Nanobody substitutions against a DUF2249 domain-containing protein

Target, a DUF2249 domain-containing protein from Neisseriales (possibly one domain of it): MPAQDLRNMAPPGPIEIILNAADELQAGGEASFILPHFPGPLIPMLDEYAALEYRFETSSEGGVLLHLRRPAED

Starting nanobody: EVQLLESGGGEVQPGGSLRLSCAASGFSLSIEALSWYRQAPGKQREWVSTIFDDDTTFYAESVKGRFTISRDNAKNTLYLQMSSLRAEDTAVYYCAAHMYPPDDDKYWGGRFLAYWGQGTLVTVKP

A model of the two together, with the target as the first chain:
Amino acid sequence: MPAQDLRNMAPPGPIEIILNAADELQAGGEASFILPHFPGPLIPMLDEYAALEYRFETSSEGGVLLHLRRPAED
Amino acid sequence: EVQLLESGGGEVQPGGSLRLSCAASGFSLSIEALSWYRQAPGKQREWVSTIFDDDTTFYAESVKGRFTISRDNAKNTLYLQMSSLRAEDTAVYYCAAHMYPPDDDKYWGGRFLAYWGQGTLVTVKP
Repeated sequence: MPAQDLRNMAPPGPIEIILNAADELQAGGEASFILPHFPGPLIPMLDEYAALEYRFETSSEGGVLLHLRRPAED
Repeated sequence: EVQLLESGGGEVQPGGSLRLSCAASGFSLSIEALSWYRQAPGKQREWVSTIFDDDTTFYAESVKGRFTISRDNAKNTLYLQMSSLRAEDTAVYYCAAHMYPPDDDKYWGGRFLAYWGQGTLVTVKP
């Protein structure tokens, strides 16, 4: 799944897109985003979602990759 | 067994400086990202700064130019150097580790690997 590039979007657009993805992600689903900066304000918000997982990577082109995942149901 | 312990808080006058420390035990700070957050009374927890394992740093706009995040992996300690402190910086400061499970190089943070310390209070007098 290609990451959605949000690096040229003005706030609050990236936060709204990421939170909408978190809301709509189904079990076994994943989404990825490219951001110009670490999305620190999002962390407490993402932590409010049940069963939502996230991780970050630095990018060789600058910025941060954010990956969201909702695990498959048991 | 995994613990983060913040220290270095206290009372300062406006314009003053403090250095916060976060000592890690039960794991190595050579993890992907370490953060400082803060929470003022009656407010939601606010992100302050993050440092990645490659020493890339990020700061909230409200603290840029005044705060510096760093780490010393040999001492297993994260730092926040604060200067030009203002009354609005008054809060309990928490460190956080964005760790992944040890045996999966495609690990994910969130519900089972976000570790938080108990906090250290910084009071900037009005």

In the starting design, binder W47, T50, F52 and F58 gathered around target F38, and binder Y37 met the helix carrying target G40 and P44. In CDR3, Y100 and W108 lay against the target's strands around R55. Numbering is sequential along each chain rather than by an antibody scheme, and residues belong to the binder unless marked as the target's. All structures and binding outcomes here were computed, not measured.

1. After T50W/F58L, the binder was predicted to hold the target far more loosely than the starting design, which was kept. Both original CDR2 residues had rested on target F38, and the variant could not be placed reliably. Tryptophan may have crowded this patch, or leucine may have covered too little of it.

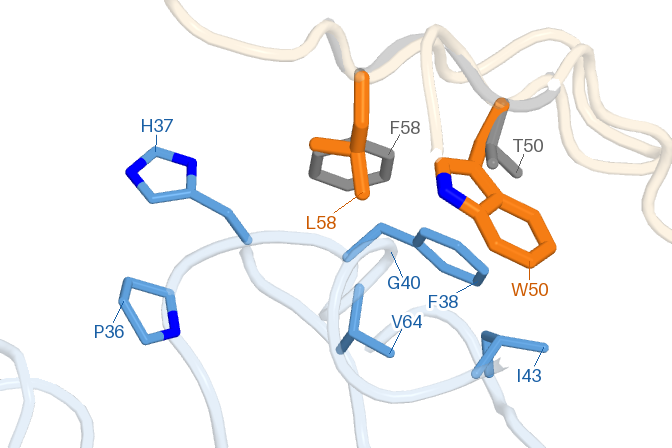
T50W/F58L laid onto the earlier pose near target H37, F38 and V64, with old side chains gray, new ones orange and target residues blue. In every panel, a dashed line is a polar contact in that particular model; the text goes by what most predictions agree on, which may be fewer bonds.

2. Introducing L34M/F52I/R111P gave looser predicted binding and left the pose uncertain. F52 had lain against target F38, F56 and T58, whereas L34 had no regular contact and R111 only grazed the target. Losing the aromatic ring was a plausible cause, though it was not tested alone.

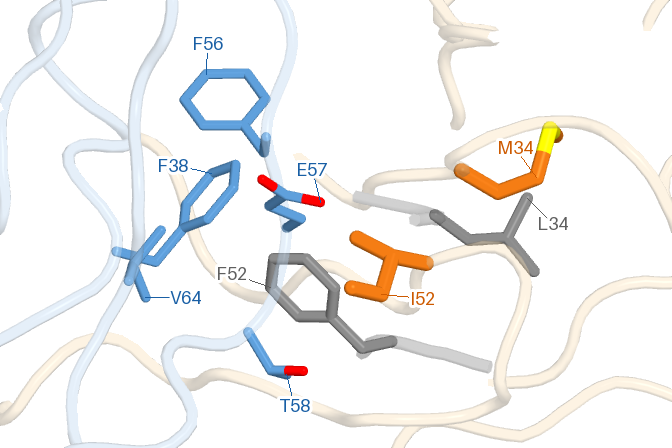
L34M/F52I with target F38, F56 and T58.

3. A33M/P101I produced tighter predicted binding and became the best design so far. In CDR1, methionine reached target I43 and F56, hydrophobic surface that alanine had left unused, while I101 in CDR3 made no lasting contact. H98 gained a hydrogen bond to target D47, and D54 lost one to target T58. The added packing may have helped, as may freeing the loop from proline.

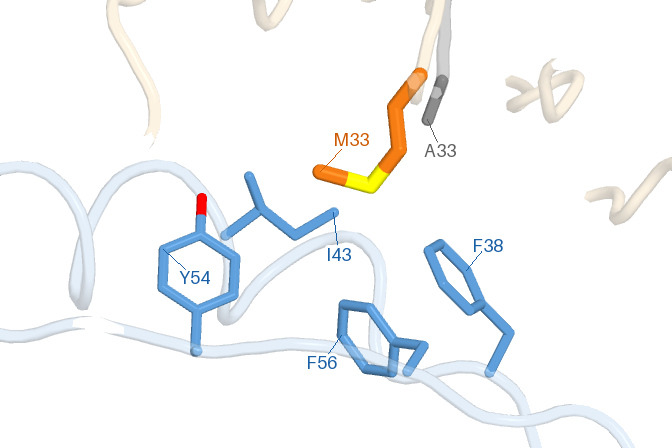
A33M with target I43 and F56, the old binder laid onto the new pose.

4. With Y107N/W108Q, predicted binding diminished, and the pair was dropped. W108 had spread across target E53, Y54, R55, H67, L68 and R69, and glutamine kept none of these contacts. Position 107 had no stable partner before or after, so the loss of the broad indole ring was the likelier explanation.

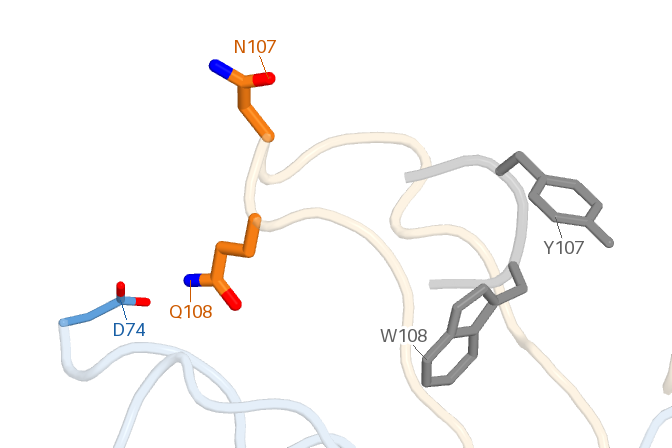
Y107N/W108Q with target D74, the old binder laid onto the new pose.

5. After G110A/F112Y/A114Y, the modelled hold was far looser than that of the best design so far. The backbone hydrogen bond from G110 to target E53 disappeared, although Y112 added one to target Y54. Y114, like alanine, only brushed target D47. Extra bulk may have strained CDR3, but the contacts did not account for so large a drop.

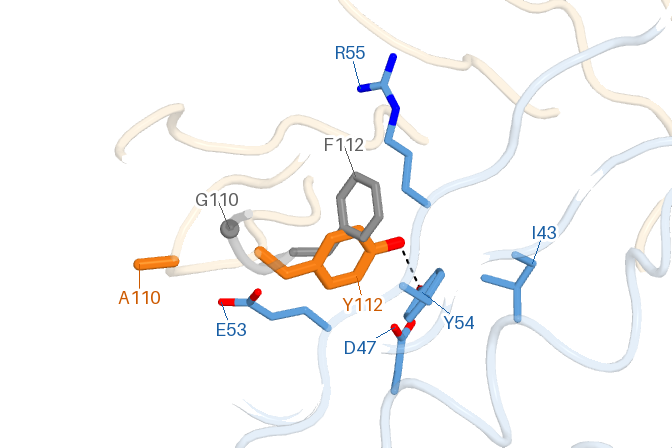
G110A/F112Y with target D47, E53 and Y54.

6. Introducing E32H/F58I/W108L led to far looser predicted binding, with no dependable pose. The original residues had supplied a salt bridge from E32 to target R55, packing by F58 on target F38, T58 and V64, and the wide footprint of W108. Their shares in the loss could not be separated.

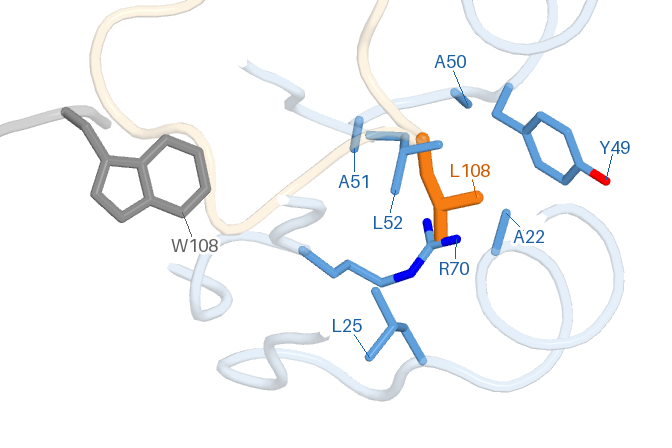
W108L laid onto the earlier pose, with target Y49, A50, A51 and L52.

7. What Y107R/G109I produced was tighter predicted binding, and both were carried forward. Where glycine had only skimmed the target, I109 packed against target Y54 and formed a backbone-to-backbone hydrogen bond with it. Isoleucine favors an extended backbone, which may have suited pairing with this strand. R107 made only glancing contact, while I101 now reached target E53 and E32 lost its salt bridge.

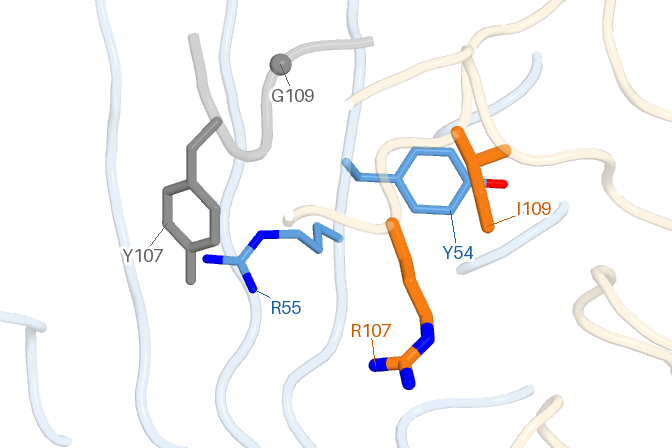
Y107R/G109I with target Y54 and R55, the old binder laid onto the new pose.

8. With T56S/A114D, computed binding diminished. Faint contacts from T56 to target T58 and from A114 to target D47 vanished. Elsewhere, M33 came off target F56 and F58 off target V64. This lost packing may have outweighed a new salt bridge between D103 and target R69.

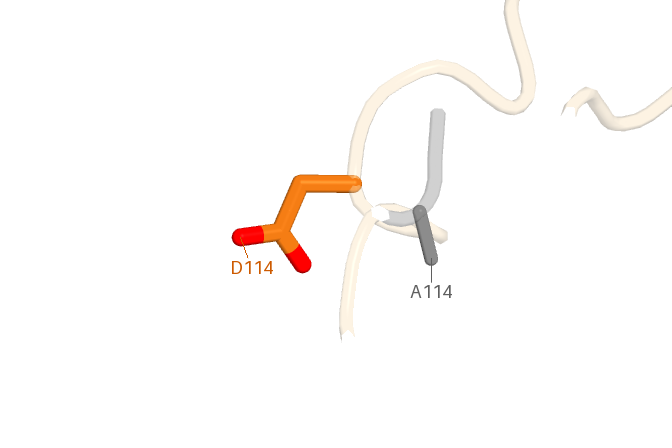
A114D, with no target residue close enough to be drawn.

9. After K106E/R107G, the binder was predicted to hold on about as tightly as the best design so far, which stayed in place. Glutamate removed a positive charge beside target R55 but also gave up the lysine's packing there, so the effects may have cancelled. Position 107 remained marginal with or without a side chain.

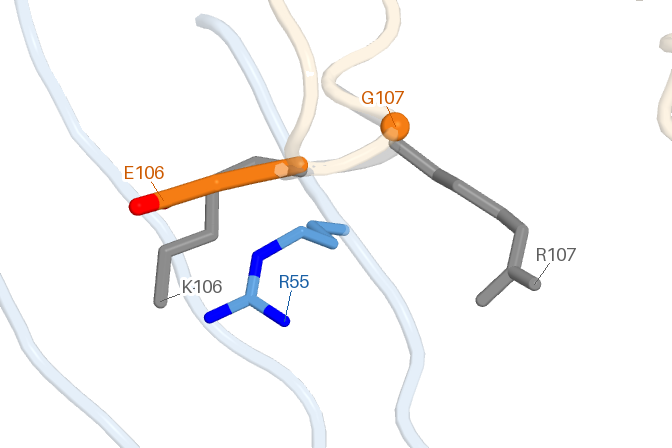
K106E/R107G with target R55.

10. Introducing F52Y/R107T made predicted binding far looser, and no trustworthy pose emerged. Since position 107 had just tolerated glycine, suspicion fell on F52Y. Its added hydroxyl may have been hard to bury against target F38 and F56.

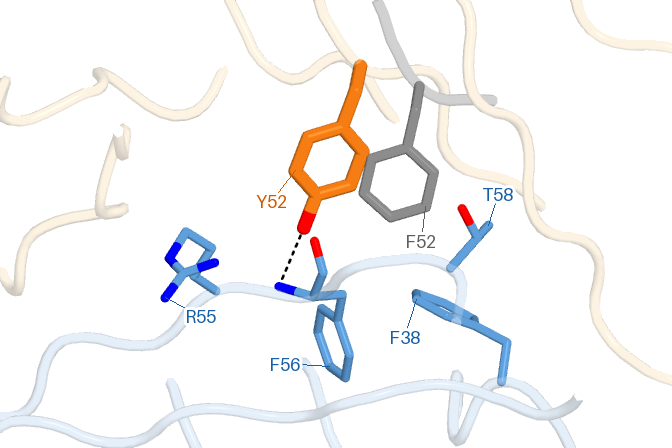
F52Y with target F38, F56 and T58.

11. D103G/K106E/R111P produced tighter modelled binding and became the best design so far. P111 lay against target A50 and A51, where arginine had packed only on the first. E106 removed the like-charge pairing with target R55, and G103 had no regular partner. Proline may have steadied CDR3 against the target's loop, but no substitution was isolated. R111P had also been in the weaker variant of round 2, with different companions.

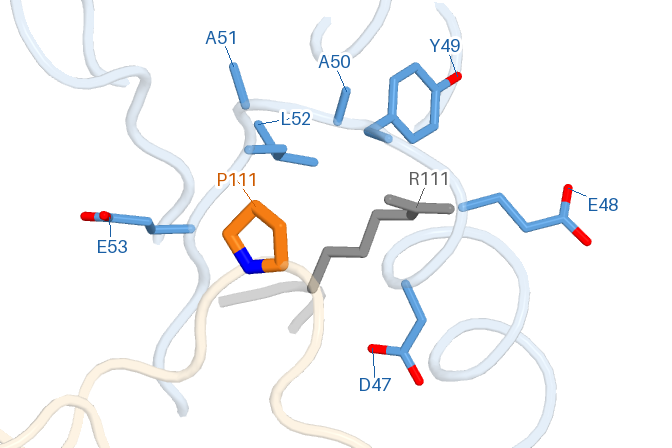
R111P with target A50, A51 and their neighbors.

12. With S28T/R107G, predicted binding was preserved, and the pair was not adopted. Position 28 in CDR1 stayed off the interface, and position 107 still only grazed target Y54 and R55. As in round 9, the arginine side chain appeared dispensable.

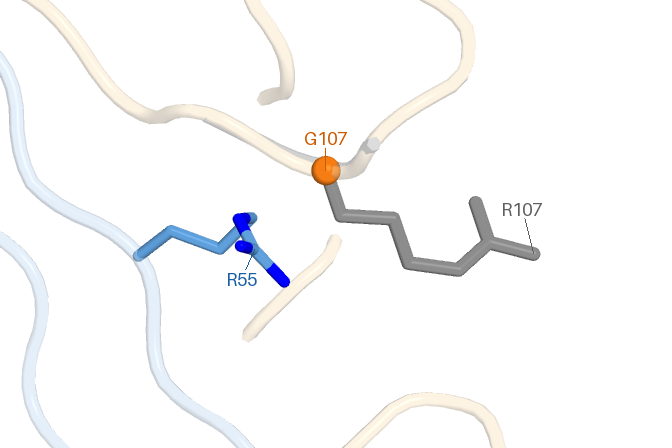
R107G with target R55.

13. After E32H/F52L/G110R, the predicted hold was looser than that of the best design so far. Leucine lost the contacts of F52 with target F38 and F56, and Y37 lost its hydrogen bond to the backbone of target G40. H32 found no partner, and R110 formed no salt bridge with nearby target E53. Both the missing ring and the bulk at 110 could have contributed.

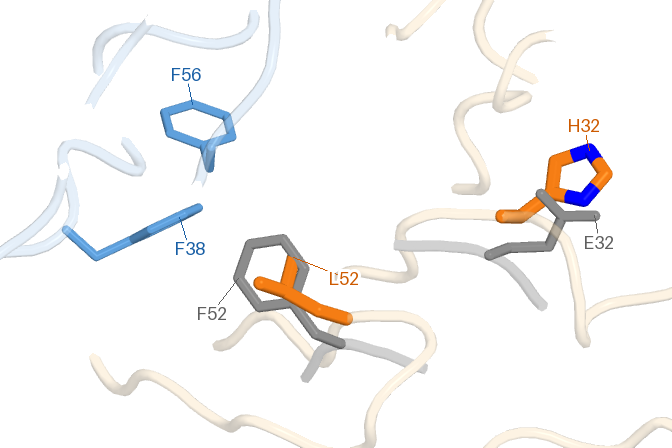
E32H/F52L with target F38 and F56.

14. Introducing A114D alone gave far looser predicted binding. Aspartate put a negative charge close to target D47, which alanine had merely brushed, and P111 slipped off target A51. Repulsion was a reasonable inference here, although D114 had shown no such contact in round 8. Together with round 5, these results suggested a broader preference for a small, neutral residue.

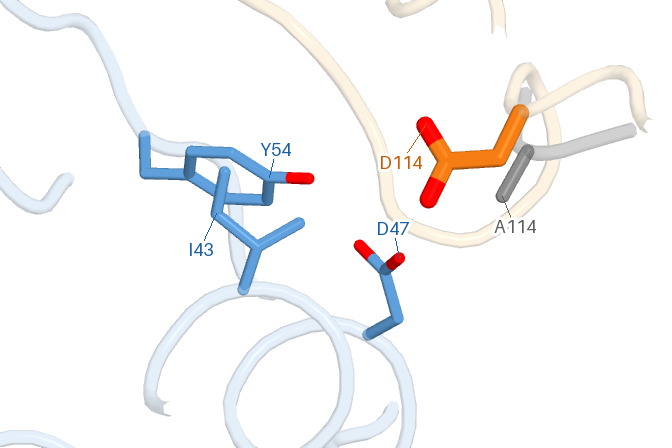
A114D with target I43, D47 and Y54.

15. What I101V/G110K produced was weaker computed binding. The shorter valine scarcely reached target E53, and lysine made no salt bridge to it. P111 moved from target A50 and A51 to target D47, and Y37 again lost its hydrogen bond. The resemblance to round 13 suggested that a long side chain at 110 shifted the binder's seating.

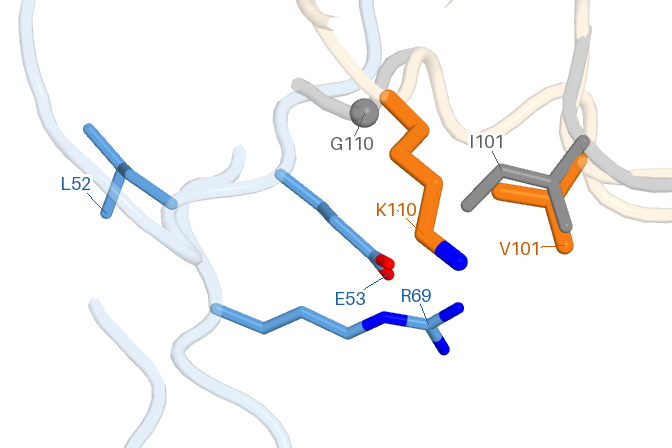
I101V/G110K with target L52, E53 and R69.

16. With D55G, predicted binding was enhanced, and the substitution was kept. Neither residue at this CDR2 position made a stable contact, but F58 gained packing on target G62 and E106 on target R55. The effect seemed indirect, perhaps because glycine let the loop turn more easily.

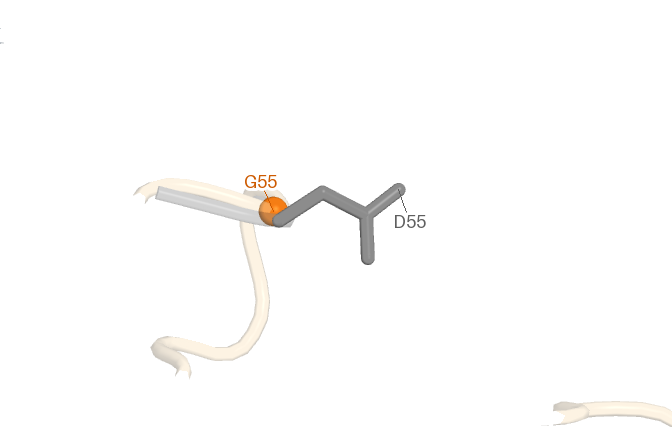
D55G, with no target residue near enough to be drawn.

17. After F52W/F58L/R107E, the binder was expected to hold on far more loosely than the best design so far, and its pose was unresolved. The two phenylalanines had together covered target F38, F56, T58, G62 and V64. Enlarging one and shrinking the other probably spoiled that fit, though the charge reversal at 107 could not be excluded.

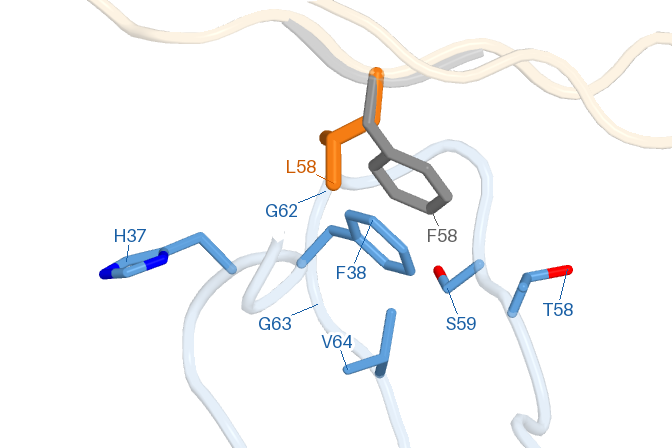
F58L laid onto the earlier pose, with target F38, T58, G62 and V64.

18. Introducing F52L/I101R gave looser predicted binding. Leucine again failed to replace the ring's contacts, here with target F38, F56 and T58. R101 formed a salt bridge with target E53 but also sat near the positive target R69, so any electrostatic gain was apparently too small to compensate.

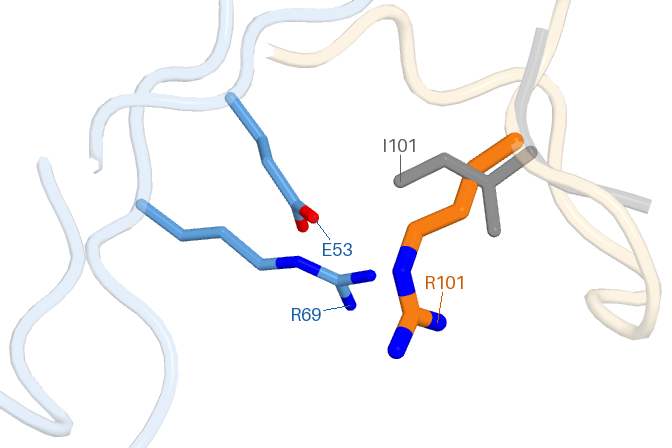
I101R with target E53 and R69.

The best design overall came from round 16 and carried A33M/D55G/P101I/D103G/K106E/Y107R/G109I/R111P. It was predicted to bind far more tightly than the start, with a confidently modelled interface.

Final sequence: EVQLLESGGGEVQPGGSLRLSCAASGFSLSIEMLSWYRQAPGKQREWVSTIFDDGTTFYAESVKGRFTISRDNAKNTLYLQMSSLRAEDTAVYYCAAHMYIPGDDERWIGPFLAYWGQGTLVTVKP

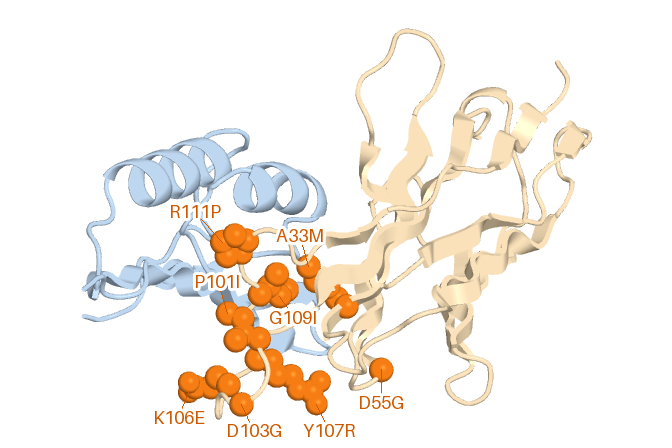
The final complex, with the target pale blue, the binder pale orange and side chains that differ from the start as orange spheres.

For this target, the predictions favored an aromatic cluster around target F38, made of W47, F52 and F58 with the small T50 alongside. Next to it, they favored a long hydrophobic side chain at 33 for target I43 and F56, with Y37 and H98 hydrogen bonding to the target's helix. In CDR3, the favored arrangement had a broad ring at 108 across the strands, isoleucine at 109 paired with target Y54, isoleucine at 101 against target E53, and proline at 111 on target A50 and A51. Acidic D104 and E106 faced target R69 and R55, respectively. Glycine at 55 helped without touching the target.

The predictions disfavored aspartate at 114, near target D47. Every variant that replaced F52, F58, W108 or G110 also fared worse, although each carried other substitutions, so the predictions favored leaving those three rings and the glycine in place.